# Nanobody substitutions against a bacterial DUF4160 domain-containing protein

Target sequence: MPTVMRIHGYRFFFYSNEGSEPPHVHVEHAGMIAKFWLAPVESAGRSAFDARRIRLLETIVARHEFLILEAWHEHSDR

Starting nanobody, numbered sequentially along the chain: QVQLVESGGRLVQTGGSLRLSCAASGDISSLYEVGWFRQAPGKEREFVAAIKWSDGGTYYADSVAGRFTISRDNAKNTVALQMNSLKPEDTAIYYCAAISRTPRGGVYHYWGQGTQVTVSS

This is the structural model for those sequences.
């Protein structure tokens, strides 16, 4: 599970063998995980993080989107 | 297909300023985001700055925030990186990079060939 970056205790990472899904990133903290689609950034499904935290994480993902998408490309070999 | 050509890299003194330019050509209507990465000798390539094509939103690495400004030219085919208060640590090859998105959701990545920036003490 390659880590893309760590910010304020949040780990931004990809799962191995994600198949052919559209670009996305997972964010974990304290045993909680959220998923965000990329280009454009939006939350993907339910998570244990509350709505305020999801909005914060969306902002962080959007601010680092270029780096995350480049890492996705290298990871997925696309 | 998108082609990217960087220009403006040169030798400058510590504390100096430099403006890099990235000219994009080809299918520029598909551009989603354009940015700059850099790679110093013996180090991994690192993100510097990016600008989103649709709304002009800008993003910076912590190491350059407040010193560098990314902008899009009025012609909309050129992206600039204004680098102020340059430090020896900013010495690197600077690469323009772009992400395009097609209407069907394809995401493609493009890289320029790089331009050398050297900051002397």
């Amino acid at each position: 599970m390659p880590t893309v970056m760590r910010i304020h205790g949040y780990r931004f990472f990809f799962y191995s063998n994600e198949g052919s899904e559209p670009p996305h990133v997972h964010v974990e903290h304290a045993g909680m995980i959220a998923k965000f689609w990329l280009a454009p950034v939006e939350s993907a499904g339910r998570s244990a993080f509350d709505a305020r935290r999801i909005r914060l994480l969306e902002t962080i993902v959007a601010r680092h989107e270029f780096l995350i998408l480049e890492a996705w490309h290298e990871h997925s070999d696309r | 297909q998108v082609q990217l050509v960087e220009s403006g890299g040169r030798l400058v003194q510590t504390g100096g300023s430099l403006r890099l330019s990235c000219a994009a050509s080809g299918d520029i209507s598909s551009l989603y985001e354009v940015g700059w990465f850099r790679q110093a000798p013996g180090k991994e390539r690192e993100f510097v700055a990016a600008i989103k094509w649709s709304d002009g939103g800008t993003y910076y690495a912590d190491s350059v925030a407040g010193r560098f400004t990314i902008s899009r030219d009025n012609a909309k085919n050129t992206v600039a990186l204004q680098m102020n208060s340059l430090k020896p640590e900013d010495t690197a090859i600077y690469y323009c990079a772009a992400i395009s998105r097609t209407p069907r959701g394809g995401v493609y990545h493009y890289w320029g060939q790089g331009t050398q920036v050297t900051v002397s003490s």

All structures and outcomes here are computed: a structural prediction, not an experiment, decides how each candidate fares.

## A98P and I99F

The first candidate carries A98P and I99F in CDR3 and scores below the starting design, which remains the running best. Originally, Ile99 rests against the target's Phe66 and Leu69, while Ala98 only grazes Phe66. The candidate cannot be placed reliably, so its contacts are unknown. Proline could strain the backbone, or phenylalanine could crowd the interface.

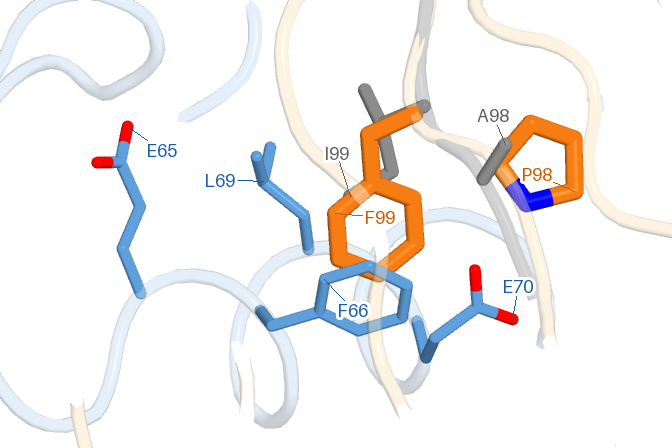
A98P and I99F overlaid on the earlier pose near Phe66 and Leu69, with old side chains gray, new ones orange and target residues blue. Here and below, any dashes link polar atoms that lie close in one sampled model; a bond that most other predictions lack is treated as absent in the text.

## G35K and Y59W

With G35K in CDR1 and Y59W in CDR2, predicted affinity is lower. Gly35 lies at the edge of the target's Phe66, and Tyr59 leans on the target's Arg63. Both replacements add bulk, and lysine brings a charge toward a nonpolar ring, but no dependable pose emerges to show which matters.

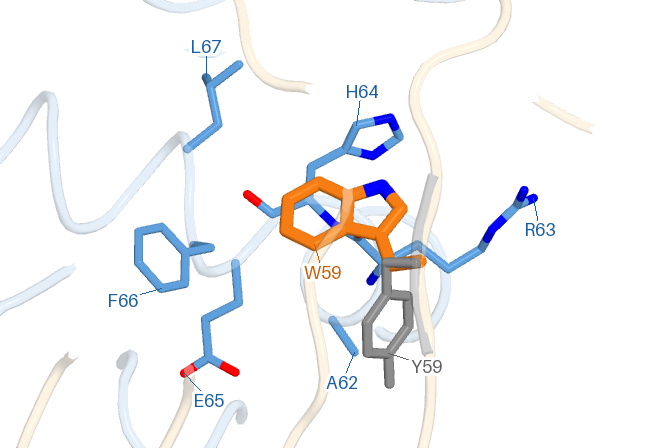
Y59W overlaid on the earlier pose near the target's Arg63.

## Y32K and H109M

Pairing Y32K in CDR1 with H109M in CDR3 is expected to reduce affinity. Tyr32 contacts the target's Ala39 and hydrogen-bonds to its Glu65; His109 lies against the target's Leu69 and His73 and hydrogen-bonds to Glu70. The new binding geometry is uncertain, but both rings are gone, and methionine cannot replace histidine's hydrogen bond.

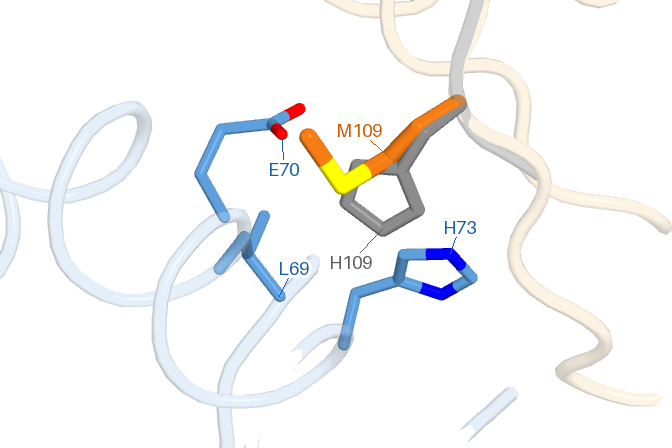
H109M overlaid on the earlier pose beside the target's Leu69, Glu70 and His73.

## Y59K and A97K

This candidate, Y59K with A97K, scores below the running best. Its placement is unresolved, so any explanation rests on the old contacts. Lysine at 59 could repel the target's Arg63, while lysine at CDR3 position 97 puts a long, charged chain where a methyl group meets the target's Phe66.

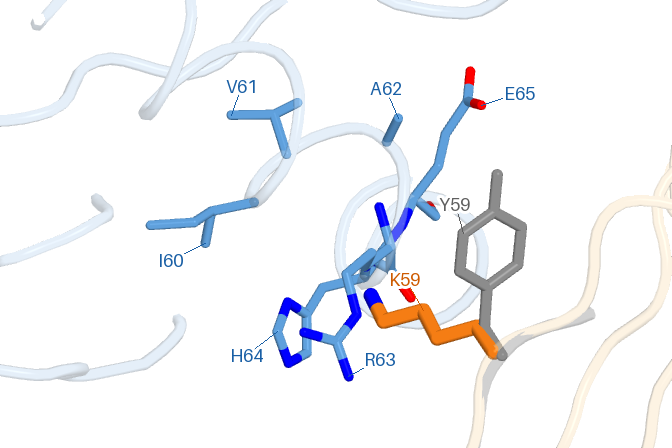
Y59K overlaid on the earlier pose near the target's Ala62 and Arg63.

## I99M

On its own, I99M is expected to hurt, and it yields no trustworthy pose. Methionine is hydrophobic too, so isoleucine's compact, branched shape may be what suits the target's Phe66 and Leu69.

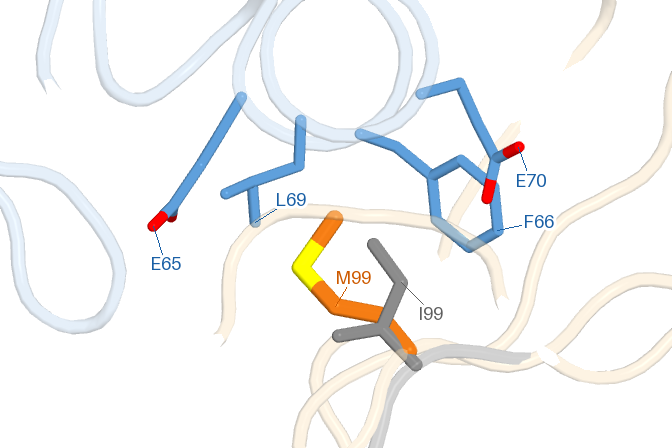
I99M overlaid on the earlier pose beside the target's Phe66 and Leu69.

## E33D and A50E

Predicted affinity falls with E33D in CDR1 and A50E in CDR2. Both original residues touch the target's Phe66, and Glu33 sits near the like-charged target Glu65. Although the new contacts cannot be established, aspartate keeps that charge and glutamate at 50 adds another, plausibly a poor match for an aromatic surface bordered by an acid.

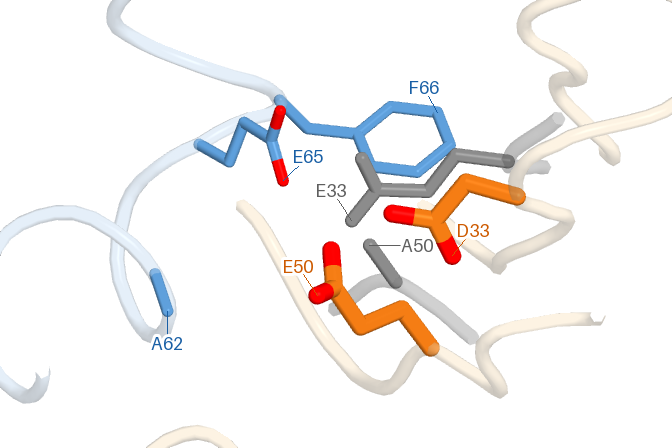
E33D and A50E with the target's Ala62, Glu65 and Phe66.

## G35E

The single substitution G35E scores below the running best. The model cannot settle on a binding arrangement. Since lysine here also belongs to a lower-scoring candidate, the space beside the target's Phe66 may tolerate neither bulk nor charge of either sign.

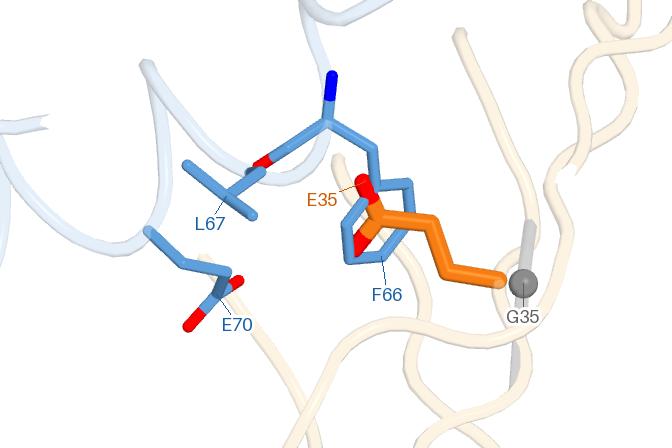
G35E overlaid on the earlier pose near the target's Phe66, Leu67 and Glu70.

## A97L and I99W

Together, A97L and I99W are expected to reduce affinity. Both enlarge CDR3 side chains that already reach the target's Phe66. Overcrowding is a reasonable guess, though the pose is too uncertain to confirm it.

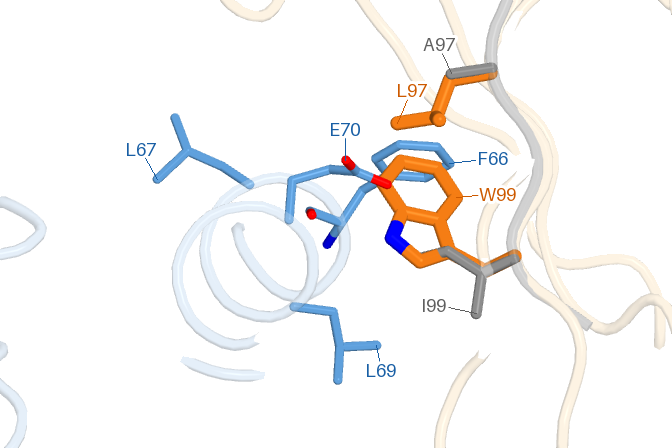
A97L and I99W overlaid on the earlier pose around the target's Phe66 and Leu69.

## R101N and V107I

For the CDR3 pair R101N and V107I, predicted affinity is lower. Arg101 lies along the target's Ala39 and hydrogen-bonds to its backbone, while Val107 meets the target's Pro23. Asparagine may be too short for that bond, or isoleucine may fit poorly; the candidate gives no credible pose to decide between them.

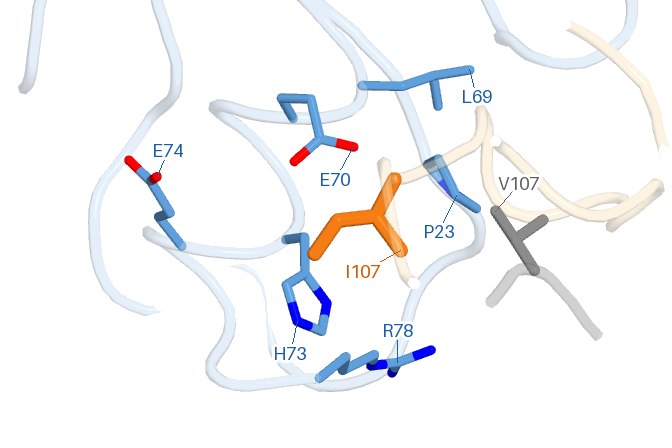
V107I overlaid on the earlier pose near the target's Pro23, Leu69 and His73.

## Y32F

Y32F alone is expected to hurt. Phenylalanine keeps the ring but lacks the hydroxyl, which suggests that tyrosine's hydrogen bond to the target's Glu65 matters. The resulting complex is poorly defined, so this remains an inference.

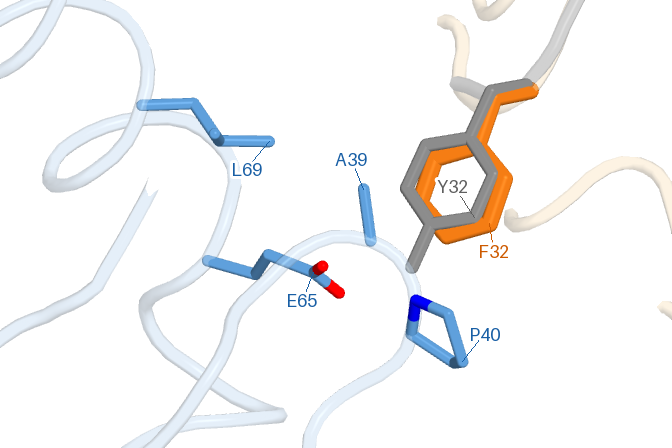
Y32F with the target's Ala39, Pro40, Glu65 and Leu69.

## Y32K and H109K

Combining Y32K with H109K scores below the running best, still the starting design. The lysines could in principle pair with the target's Glu65 and Glu70, but no reliable arrangement appears. With Tyr32 also removed, this says little about lysine at 109 by itself.

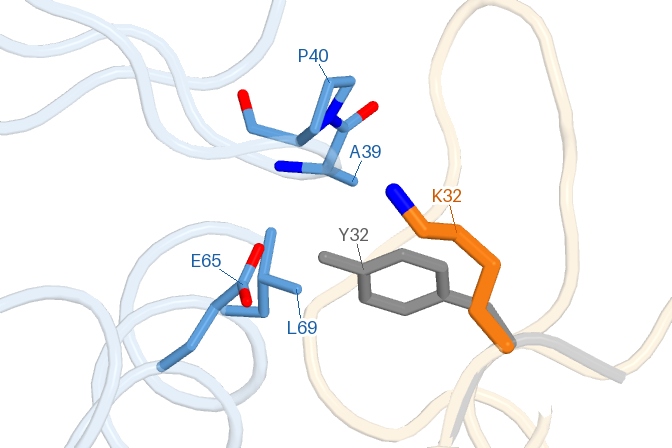
Y32K overlaid on the earlier pose near the target's Ala39 and Glu65.

## V107T and Y108K

With V107T and Y108K in CDR3, predicted affinity is much higher, and this candidate becomes the running best. Where valine sits against the target's Pro23, threonine only brushes Pro23, Ala39 and Leu69. Neither residue at 108 makes a consistent target contact.

The gains appear elsewhere: binder Tyr32 reaches target Leu69, binder Ile99 reaches target Glu70, and binder Lys52 hydrogen-bonds to the backbone of target Ala62. The more polar loop may help the whole nanobody settle, but the local contacts do not explain so large a gain, and neither substitution can be credited alone.

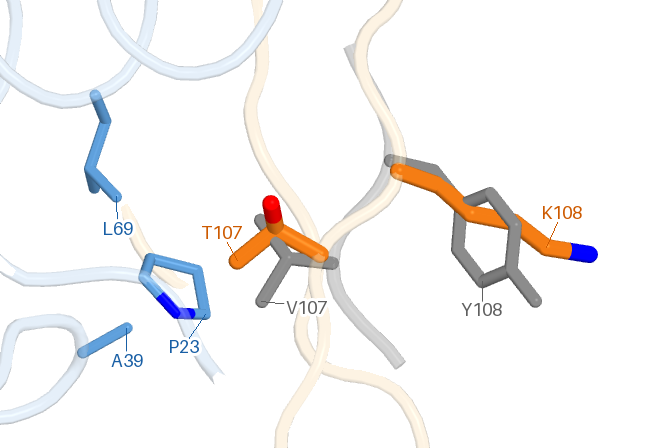
V107T and Y108K with the target's Pro23, Ala39 and Leu69.

## S30G and H109R

Adding S30G and H109R is expected to enhance affinity, and both are carried forward. CDR1 position 30 has no lasting target contact before or after. At 109, arginine gives up histidine's contact with the target's Leu69, keeps His73, and replaces a hydrogen bond to Glu70 with salt bridges to Glu70, Glu74 and Asp77.

Binder Arg45 also pairs with target Glu70, although binder Ile99 loses touch with it. Binder Thr107 now rests on target Pro23 and hydrogen-bonds to His73. A long, positive side chain plausibly suits this acidic patch, though S30G may contribute.

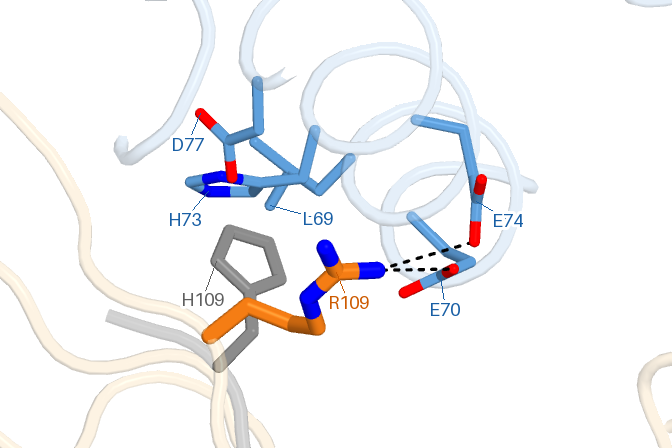
H109R with the target's Glu70, His73, Glu74 and Asp77.

## G35V and A50L

The candidate with G35V and A50L scores far below the running best, and its position on the target is unclear. Both replacements are uncharged, so their size is the likelier problem. Together with the earlier substitutions at these positions, this suggests that Gly35 and Ala50 leave room for the target's Phe66.

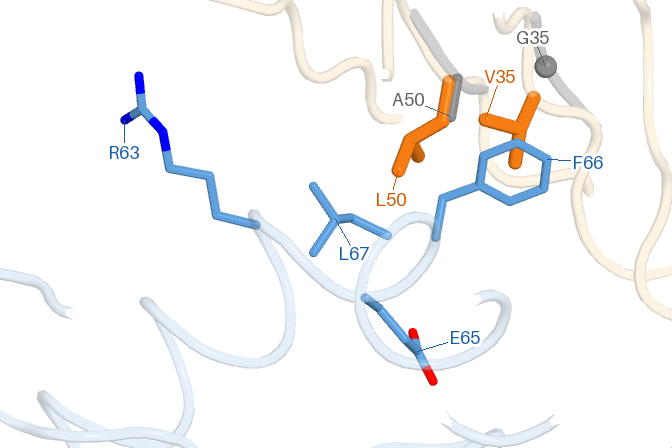
G35V and A50L overlaid on the earlier pose around the target's Phe66.

## E33M

E33M raises predicted affinity and joins the running best. Glutamate here touches the target's Phe66 but holds a negative charge close to Glu65; neutral methionine nestles against both. Relief of repulsion, perhaps with better nonpolar contact, apparently outweighs the loss of binder Lys52's hydrogen bond to the target's Ala62 backbone. This fits the earlier aspartate candidate, which retains the charge.

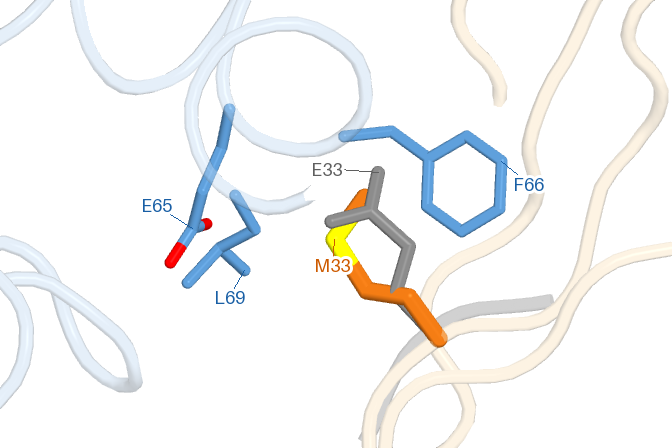
E33M with the target's Glu65, Phe66 and Leu69.

## Y32H and R109H

Y32H together with the reversion R109H is expected to hurt. In the running best, Tyr32 spans the target's Ala39, Pro40, Glu65 and Leu69. Histidine keeps Ala39 and the Glu65 hydrogen bond but misses Pro40 and Leu69.

At 109, Arg109's remaining salt bridge, to target Glu70, becomes a hydrogen bond, while contact with Leu69 returns. Binder Thr107 also loses the target's Pro23 and His73. Either substitution could account for the decline.

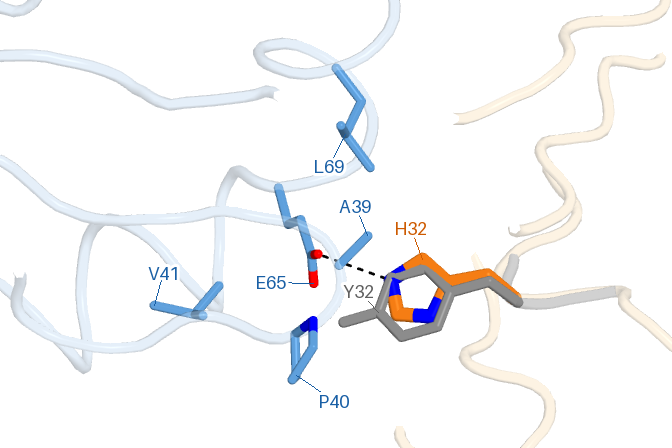
Y32H with the target's Ala39, Pro40, Glu65 and Leu69.

## Y32V and A98L

Predicted affinity is far lower with Y32V and A98L. Valine retains only the target's Ala39, forfeiting the Glu65 hydrogen bond and the rest of tyrosine's contacts. Leu98 loses even alanine's glancing contact with the target's Phe66. The losses at 32 offer the more visible explanation, but Leu98 could also disturb CDR3.

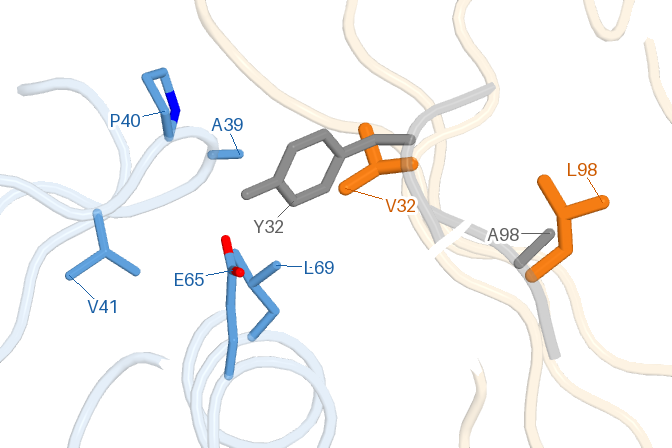
Y32V and A98L with the target's Ala39, Pro40, Glu65 and Leu69.

## K108T and R109N

The pair K108T and R109N scores below the running best. Either residue at 108 merely skims the target's His73. Asn109 keeps contact with His73 but offers target Glu70 a neutral hydrogen bond instead of a salt bridge. Binder Ile99 regains target Glu70, while binder Tyr32 loses target Pro40. Removing two positive charges near an acidic surface is a plausible cause.

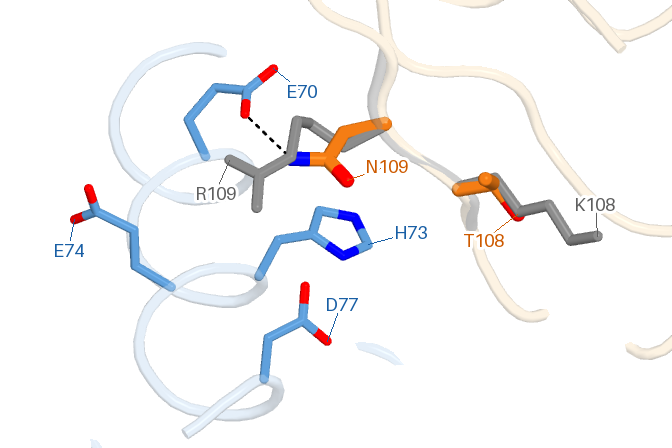
K108T and R109N with the target's Glu70, His73, Glu74 and Asp77.

## Y32W and A98N

Introducing Y32W and A98N is expected to reduce affinity. Tryptophan preserves the contacts with the target's Ala39 and Pro40 and the hydrogen bond to Glu65, but misses Leu69. Asn98 has no persistent target contact. Tyrosine may combine shape and hydrogen bonding best here, although Asn98 could share responsibility.

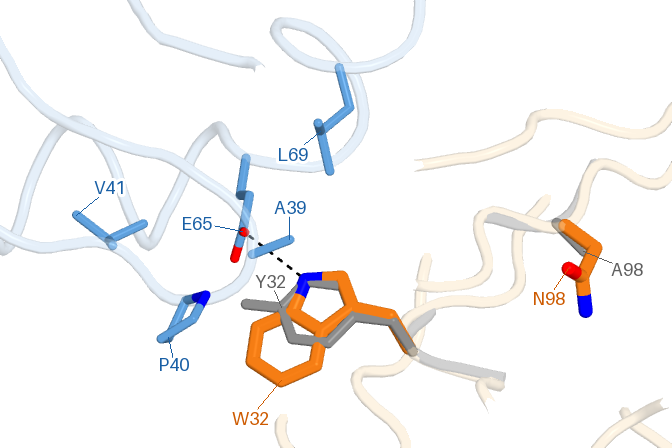
Y32W and A98N with the target's Ala39, Pro40, Glu65 and Leu69.

## The final design and what this target wants

The overall best carries S30G, E33M, V107T, Y108K and H109R. It scores far above the starting design, and its predicted interface is moderately confident.

Final sequence: QVQLVESGGRLVQTGGSLRLSCAASGDISGLYMVGWFRQAPGKEREFVAAIKWSDGGTYYADSVAGRFTISRDNAKNTVALQMNSLKPEDTAIYYCAAISRTPRGGTKRYWGQGTQVTVSS

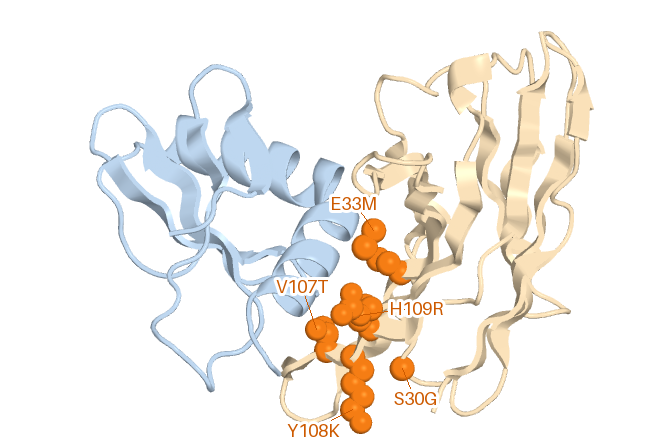
The whole final complex, with the target pale blue, the binder pale orange and side chains that differ from the start as orange spheres.

The predictions favor a close-fitting, nonpolar cradle for the target's helical Phe66. The binder supplies it with framework Phe37 and Phe47, neutral Met33, branched Ile99, and small Ala50 and Ala97, with Gly35 leaving space.

Around this core, they favor partners for the target's acids. Binder Tyr32 hydrogen-bonds to target Glu65 while covering nearby nonpolar residues, and binder Lys52 forms a salt bridge to the same acid. Binder Arg109 pairs with target Glu70, and framework Arg45 with Glu70 and Glu74. The framework contacts and Lys52 are never tested by substitution.

At the edges, the favored design keeps Tyr59 against target Arg63, Arg101 at the target's Ala39 backbone, and Trp111 against target Glu70. Small, polar Thr107 meets target Pro23 and His73, and is favored together with Lys108.

The predictions argue against added bulk or charge around the target's Phe66, an acidic side chain at binder position 33, and replacing the binder's Tyr32 or Ile99, even with close chemical relatives.